# Fitting a minibinder to a DUF2794 protein

How can one small protein cover both a helix and an exposed strand? This site, on a DUF2794 domain-containing protein from Alphaproteobacteria, mixes nonpolar side chains with hydroxyls, charges and backbone amides. A binder must compensate for the water it strips from the polar groups while matching the shape of the rest.

Target sequence: MSFLPFVENFHNSKLIFSKNELRKILSCYSIGVSKGNWKDYAIFFDNHETSFCMFKHSLASPDCILTKTDKSKKNNITYNLQLQNNKKTRFTRIDDLLALLKRREFKIIPTQ

Starting binder, 80 residues: SKYEQPLLPDRYNILYFLYGEKEARRLYDGGEVQTTEDLYRRGVSREEVEEAKAKAIERIVDDMVDKVEEILEAEAAANQ

Structure prediction before any mutation:
Amino acid sequence: MSFLPFVENFHNSKLIFSKNELRKILSCYSIGVSKGNWKDYAIFFDNHETSFCMFKHSLASPDCILTKTDKSKKNNITYNLQLQNNKKTRFTRIDDLLALLKRREFKIIPTQ
Amino acid sequence: SKYEQPLLPDRYNILYFLYGEKEARRLYDGGEVQTTEDLYRRGVSREEVEEAKAKAIERIVDDMVDKVEEILEAEAAANQ
């Protein structure tokens, strides 16, 4: 008995956030919801990147976009944060991205 | 691929773990308990709020993972 219909490289061809990454993102997002910064989110994913988009209003463009990228498929992961259409800021660790987001949106300075 | 899902607001899941499904639905639909301060006014401790937030996040994470798996399975089946 097979667990799933198998298409060669199907699951390996999509980049997604890990469960640990989602916990961290949602913890930060929850603070923003509690403070009234964000109302909705959406997740996009394809072969080389995935994004968590946060919206101030249901029909607006995203207020905040967190993107995970792996263009080389060598597990050389980078993260980008884009706030309100500003220039993207690149990180190698999601924790550093979220620390900046908390500082700029909530004026919270996490312990380093 | 695109995964768009109406957000189960963090608020509903926090209410769910504090008060159970029926009361959470009533409070949520009635627009009651909008902030952490509203919970404190109802006698919920800071520790209880943080525990409910952690449980709510885990439930949302599990649902997201399940939904992504459903999408990937459906795409695999459609390609056969």

All structures and binding effects here are computed rather than measured. Each candidate is made from the best design so far and compared with it, and every edit is in the binder.

## Candidate 1: K2→R

Binder K2, in the N-terminal loop, rests against target F44. Here is the call for K2→R: predicted binding is down. The variant has no reliable pose, so contacts cannot explain why an edit that preserves charge does harm. Lysine stays.

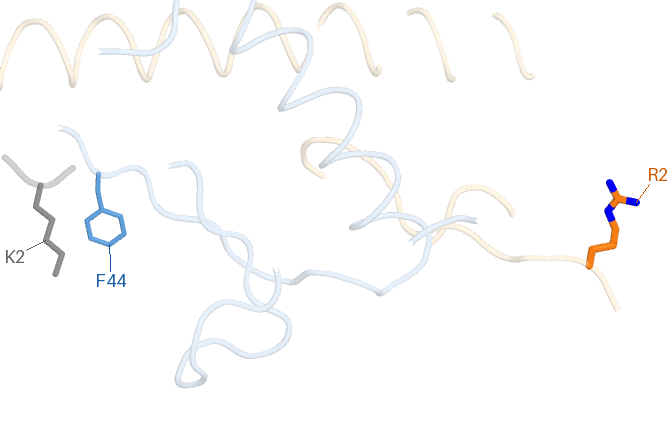
K2→R near target F44, with the variant laid onto the earlier pose, the old side chain gray, the new one orange and target residues blue. Each close-up shows one of several predicted models, with close polar atoms joined by dashes; the discussion ignores those that don't recur across predictions.

## Candidate 2: Y3→F and E73→A

Binder Y3 lies against target I43, and their backbones share a hydrogen bond. E73, on binder helix 4, grazes target F10. Let's talk about this pair: it hardly changes predicted binding.

Binder F3 meets target I43 and F45 without the backbone bond, and A73 has no lasting contact. Gains and losses may cancel. Neither edit is kept.

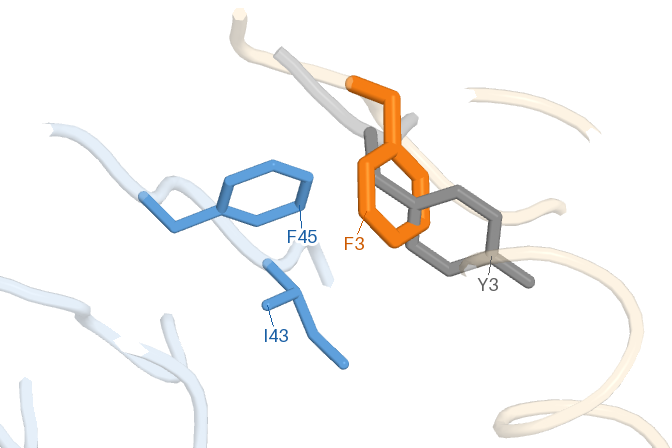
Y3→F beside target I43 and F45.

## Candidate 3: D10→L

D10, on binder helix 1, touches and hydrogen-bonds to target S30. The computed verdict on D10→L is strongly beneficial.

Leucine covers target Y29, S30 and V33, and the pose shifts. Binder T36 gains a backbone hydrogen bond with target S34, binder K53 reaches target S30 and S34, and binder M64 leaves target L26. This partly nonpolar patch probably suits a hydrocarbon better than a carboxylate, which is costly to take out of water. L10 is carried forward.

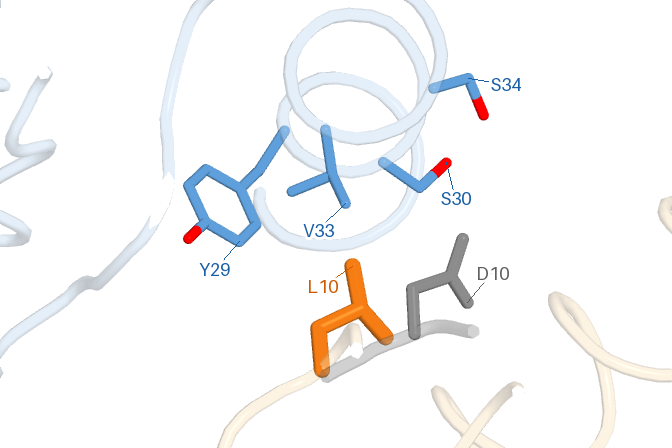
D10→L with target Y29, S30, V33 and S34.

## Candidate 4: V61→E

V61, on binder helix 4, nestles among target K19, L22 and R23. The call for V61→E is that predicted binding is sharply down.

No dependable pose emerges. Although lysine and arginine end in positive charges, their stems are hydrocarbon. With target L22 they likely form a nonpolar seat that suits glutamate poorly. Valine stays.

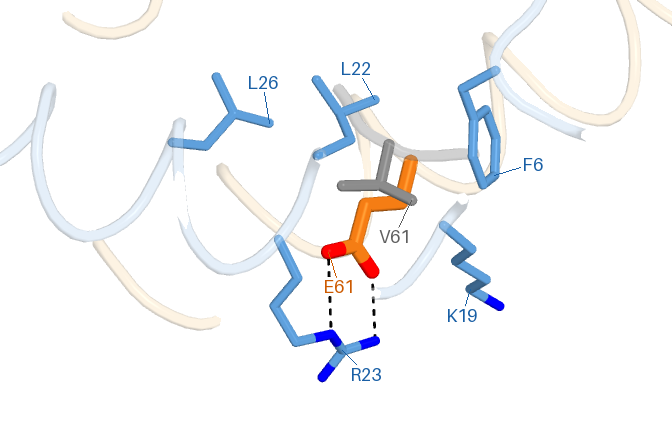
V61→E among target F6, K19, L22, R23 and L26.

## Candidate 5: I57→W and E75→H

On binder helix 4, I57 lies across target L26 and S27, while E75 skims target N12 and K14. Consider the two edits together: they badly hurt predicted binding.

The binder's placement becomes uncertain. Tryptophan may crowd the target helix, but its effect cannot be separated from that of histidine. Both are dropped.

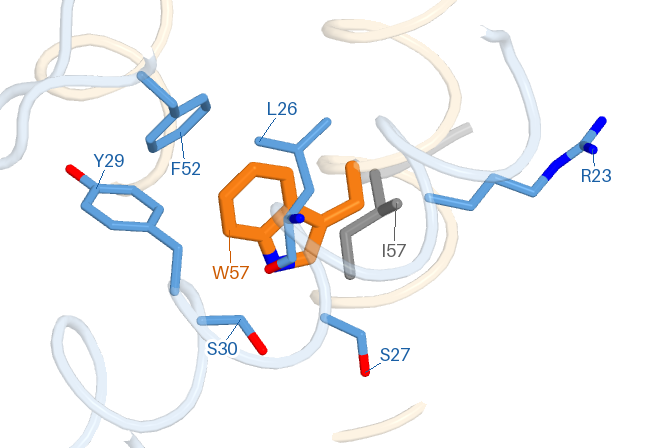
I57→W near target R23, L26, S27 and S30, with the variant laid onto the earlier pose.

## Candidate 6: P9→L

Binder P9, just before helix 1, makes no consistent contact with the target. For P9→L, the predicted verdict is inconsequential. Leucine only brushes target D40, probably burying too little surface to matter. Proline stays.

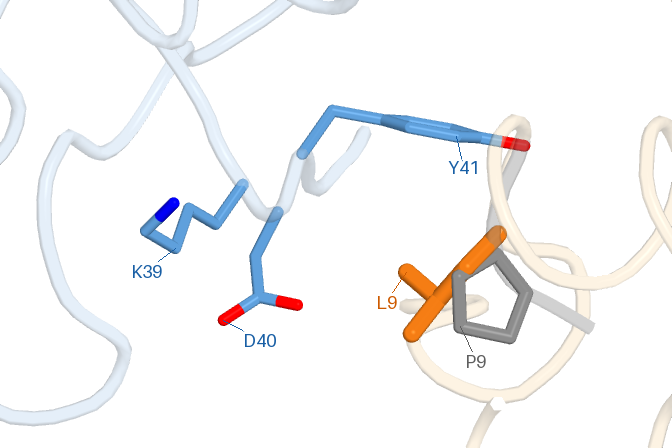
P9→L near target K39, D40 and Y41.

## Candidate 7: L10→K

Binder L10 sits on target Y29, S30 and V33. Here is the call for L10→K: modelled binding is far down.

The variant cannot be placed reliably. Both aspartate and lysine fare much worse than leucine here, which suggests that the patch disfavors charge of either sign. Leucine stays.

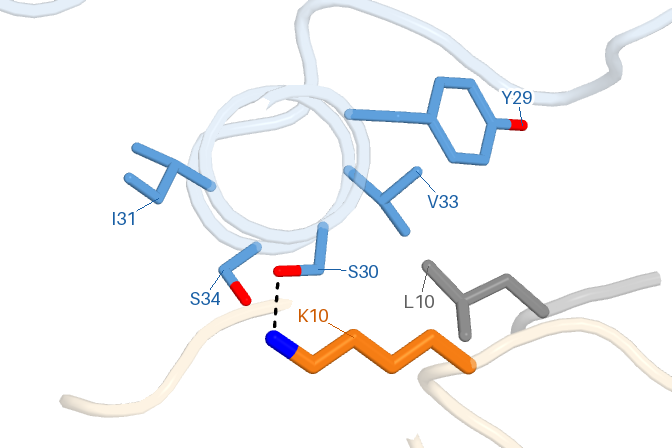
L10→K with target Y29, S30, V33 and S34.

## Candidate 8: I60→W

I60, on binder helix 4, leans on target L26. Let's talk about I60→W: it is predicted to hurt binding severely.

No clear bound arrangement is found. Both side chains are hydrophobic, so the likely problem is fitting a broad, rigid ring into the space of an isoleucine. I60 is retained.

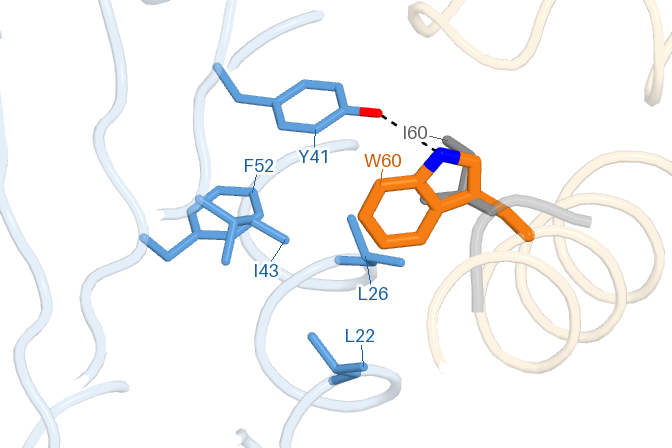
I60→W among target L22, L26, Y41 and I43.

## Candidate 9: E69→L

E69, farther along binder helix 4, has only glancing contact with target V7. The computed verdict on E69→L is detrimental.

Leucine settles against target K19, with the binder in a different pose. The new contact may come at the expense of a better overall fit. Glutamate stays.

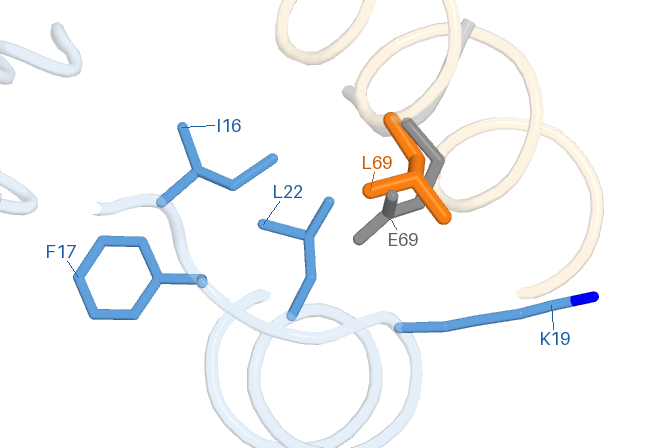
E69→L near target I16, F17, K19 and L22, with the old binder laid onto the new pose.

## Candidate 10: Q34→Y and T35→Y

In the loop before binder helix 3, Q34 hydrogen-bonds to target K39, and T35 lightly touches target V33 through G36. The call for the two tyrosines is that predicted binding is down.

Binder Y34 merely grazes target K39, Y35 rests on target K35 and G36, and binder E4 picks up target F44. The lost hydrogen bond may outweigh the added packing, though neither edit is tested alone. Both are set aside.

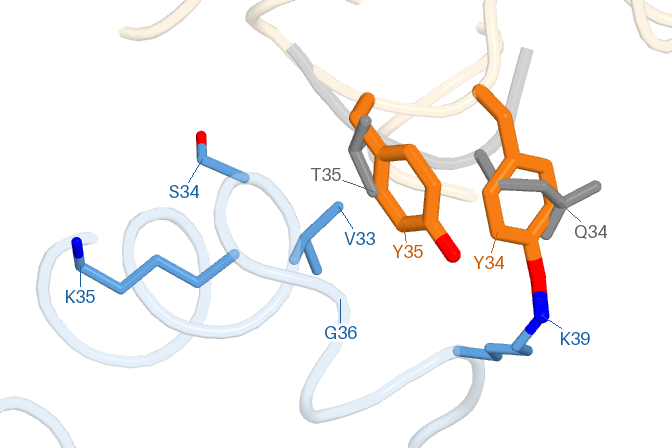
Q34→Y and T35→Y beside target V33 through G36 and K39.

## Candidate 11: K2→R and T36→S

In the best design so far, binder K2 forms a backbone hydrogen bond with target F45. T36, on binder helix 3, touches target S34 and bonds to its backbone. Take these edits as a pair: they help predicted binding.

Binder S36 preserves both interactions, while R2 holds no steady contact, so the contacts do not explain the gain. K2→R alone is unfavorable in the starting design, but that design has a different residue at position 10, so serine cannot simply take the credit. Both edits are carried forward.

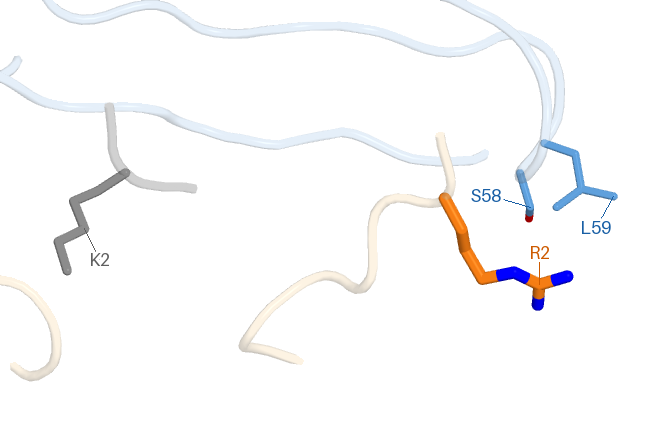
K2→R with target S58 and L59, the old binder laid onto the new pose.

## Candidate 12: K53→Q

K53, on binder helix 4, lies along target S30 and hydrogen-bonds to target S34. For K53→Q, the predicted verdict is highly detrimental.

The resulting pose is too uncertain to read. Glutamine can also donate hydrogen bonds, but it is shorter and neutral, so lysine's reach or charge may matter. K53 stays.

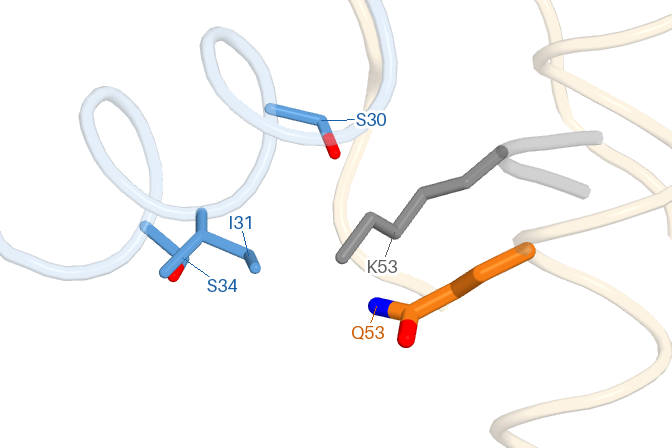
K53→Q near target S30, I31 and S34.

## Candidate 13: R2→L and V65→I

Binder R2 has no regular partner on the target, and V65, on binder helix 4, contacts target F6. Here is the call for this pair: predicted binding is flat.

Binder L2 skims target F44 and F45, I65 touches target K19 as well as F6, and binder L72 gains target F45. Extra contacts evidently need not improve a prediction, perhaps because they bury little new surface. Neither edit is kept.

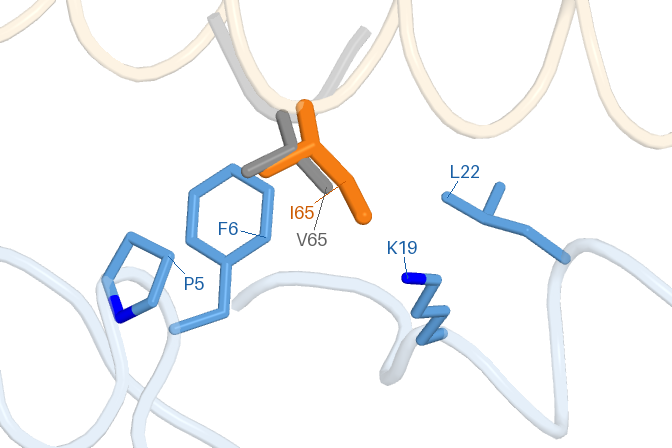
V65→I among target P5, F6, K19 and L22.

## Candidate 14: Q5→V

Q5, in the binder's N-terminal loop, only just reaches target Y41. Let's talk about Q5→V: it greatly helps predicted binding.

Valine sits against target I43 and F45 and forms a backbone hydrogen bond with I43. Its neighbors engage too: binder Y3 pairs with the backbone of target F45, L7 meets target I43, and the backbone of binder L8 bonds to target Y41. Binder M64 loses touch with target I43. Replacing glutamine probably lets the loop lie along the target like an additional strand. V5 is carried forward.

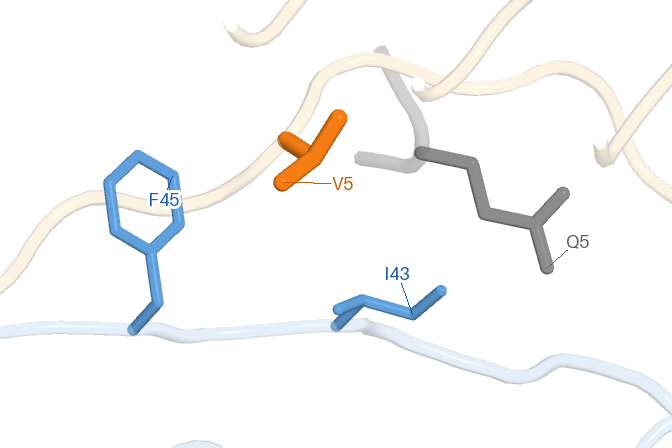
Q5→V beside target I43 and F45, with the old binder laid onto the new pose.

## Candidate 15: V5→A

Binder V5 supplies both a backbone bond to target I43 and side-chain contact with target I43 and F45. The computed verdict on V5→A is inconsequential.

Alanine loses the packing but keeps the bond. Binder Y3, R11 and V68 gain target K14, V33 and H11, respectively, while binder M64 and V68 leave target F6. This suggests that valine's advantage over glutamine owes more to backbone pairing than to its own packing. Valine stays.

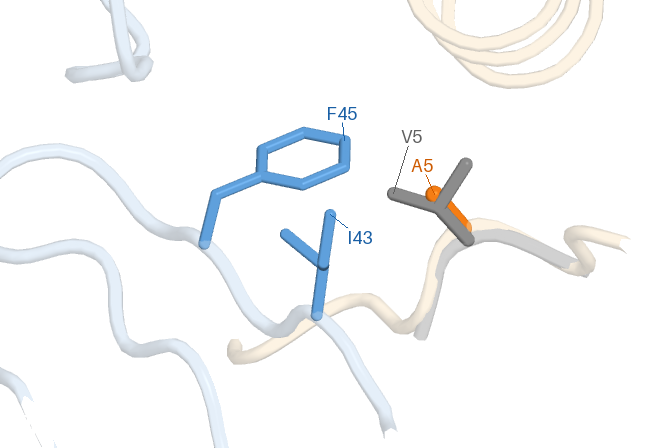
V5→A beside target I43 and F45.

## Candidate 16: Y28→R

Y28, on binder helix 2, makes faint contact with target D40. The call for Y28→R is that expected binding is flat.

Arginine finds no lasting partner, and binder V68 loses target F6. The new charge probably stays in water, since a nearby acid does not guarantee a salt bridge. Tyrosine stays.

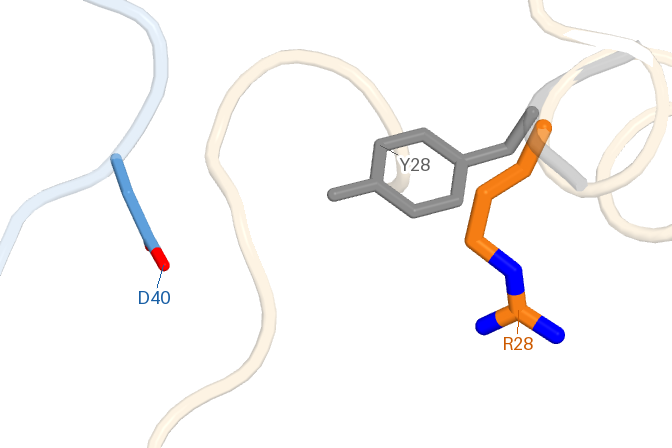
Y28→R near target D40.

## The combined edits: K2→R, Q5→V, D10→L and T36→S

Candidate 14 is the best design overall. It is predicted to bind far better than the start, and its interface is modelled with confidence.

Final sequence: SRYEVPLLPLRYNILYFLYGEKEARRLYDGGEVQTSEDLYRRGVSREEVEEAKAKAIERIVDDMVDKVEEILEAEAAANQ

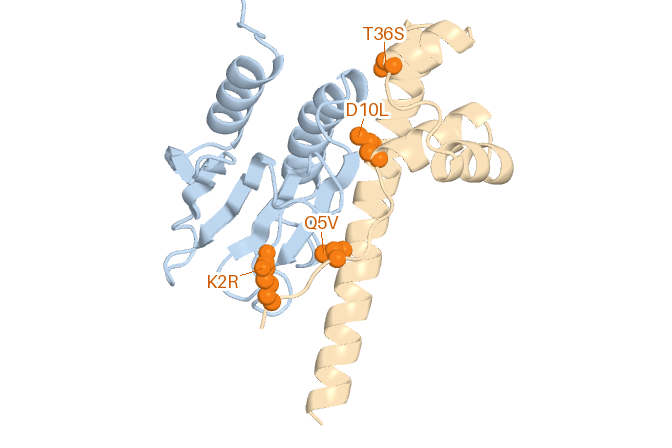
The whole final complex, with the target pale blue, the binder pale orange and side chains that differ from the start as orange spheres.

## What this target wants from a binder

Along the target strand from Y41 to F45, the predictions favor backbone hydrogen bonds from binder positions 3, 5 and 8. Position 5 does well with a small nonpolar side chain, either valine or alanine. Position 2 shows no consistent preference.

On the target helix, they favor leucine at binder position 10 against target Y29, S30 and V33, and lysine at binder position 53 reaching target S34. The backbone at binder position 36 also bonds to that serine. Aliphatic side chains at binder positions 57, 60 and 61 cover the target face from K19 to S27, and binder M64, V65, V68, I71 and L72 extend the nonpolar contact toward target F6 and F45.

The predictions argue against charge at binder position 10, glutamate at 61, glutamine at 5 or 53, tryptophan at 60 and leucine at 69. Tryptophan at 57 with histidine at 75, and tyrosines at 34 and 35, are disfavored as pairs. The edits at peripheral positions 9 and 28 make little difference. Overall, the favored binder lays its backbone along the target's strand and meets the helix with moderately sized nonpolar side chains, supported by hydrogen bonds to target S34.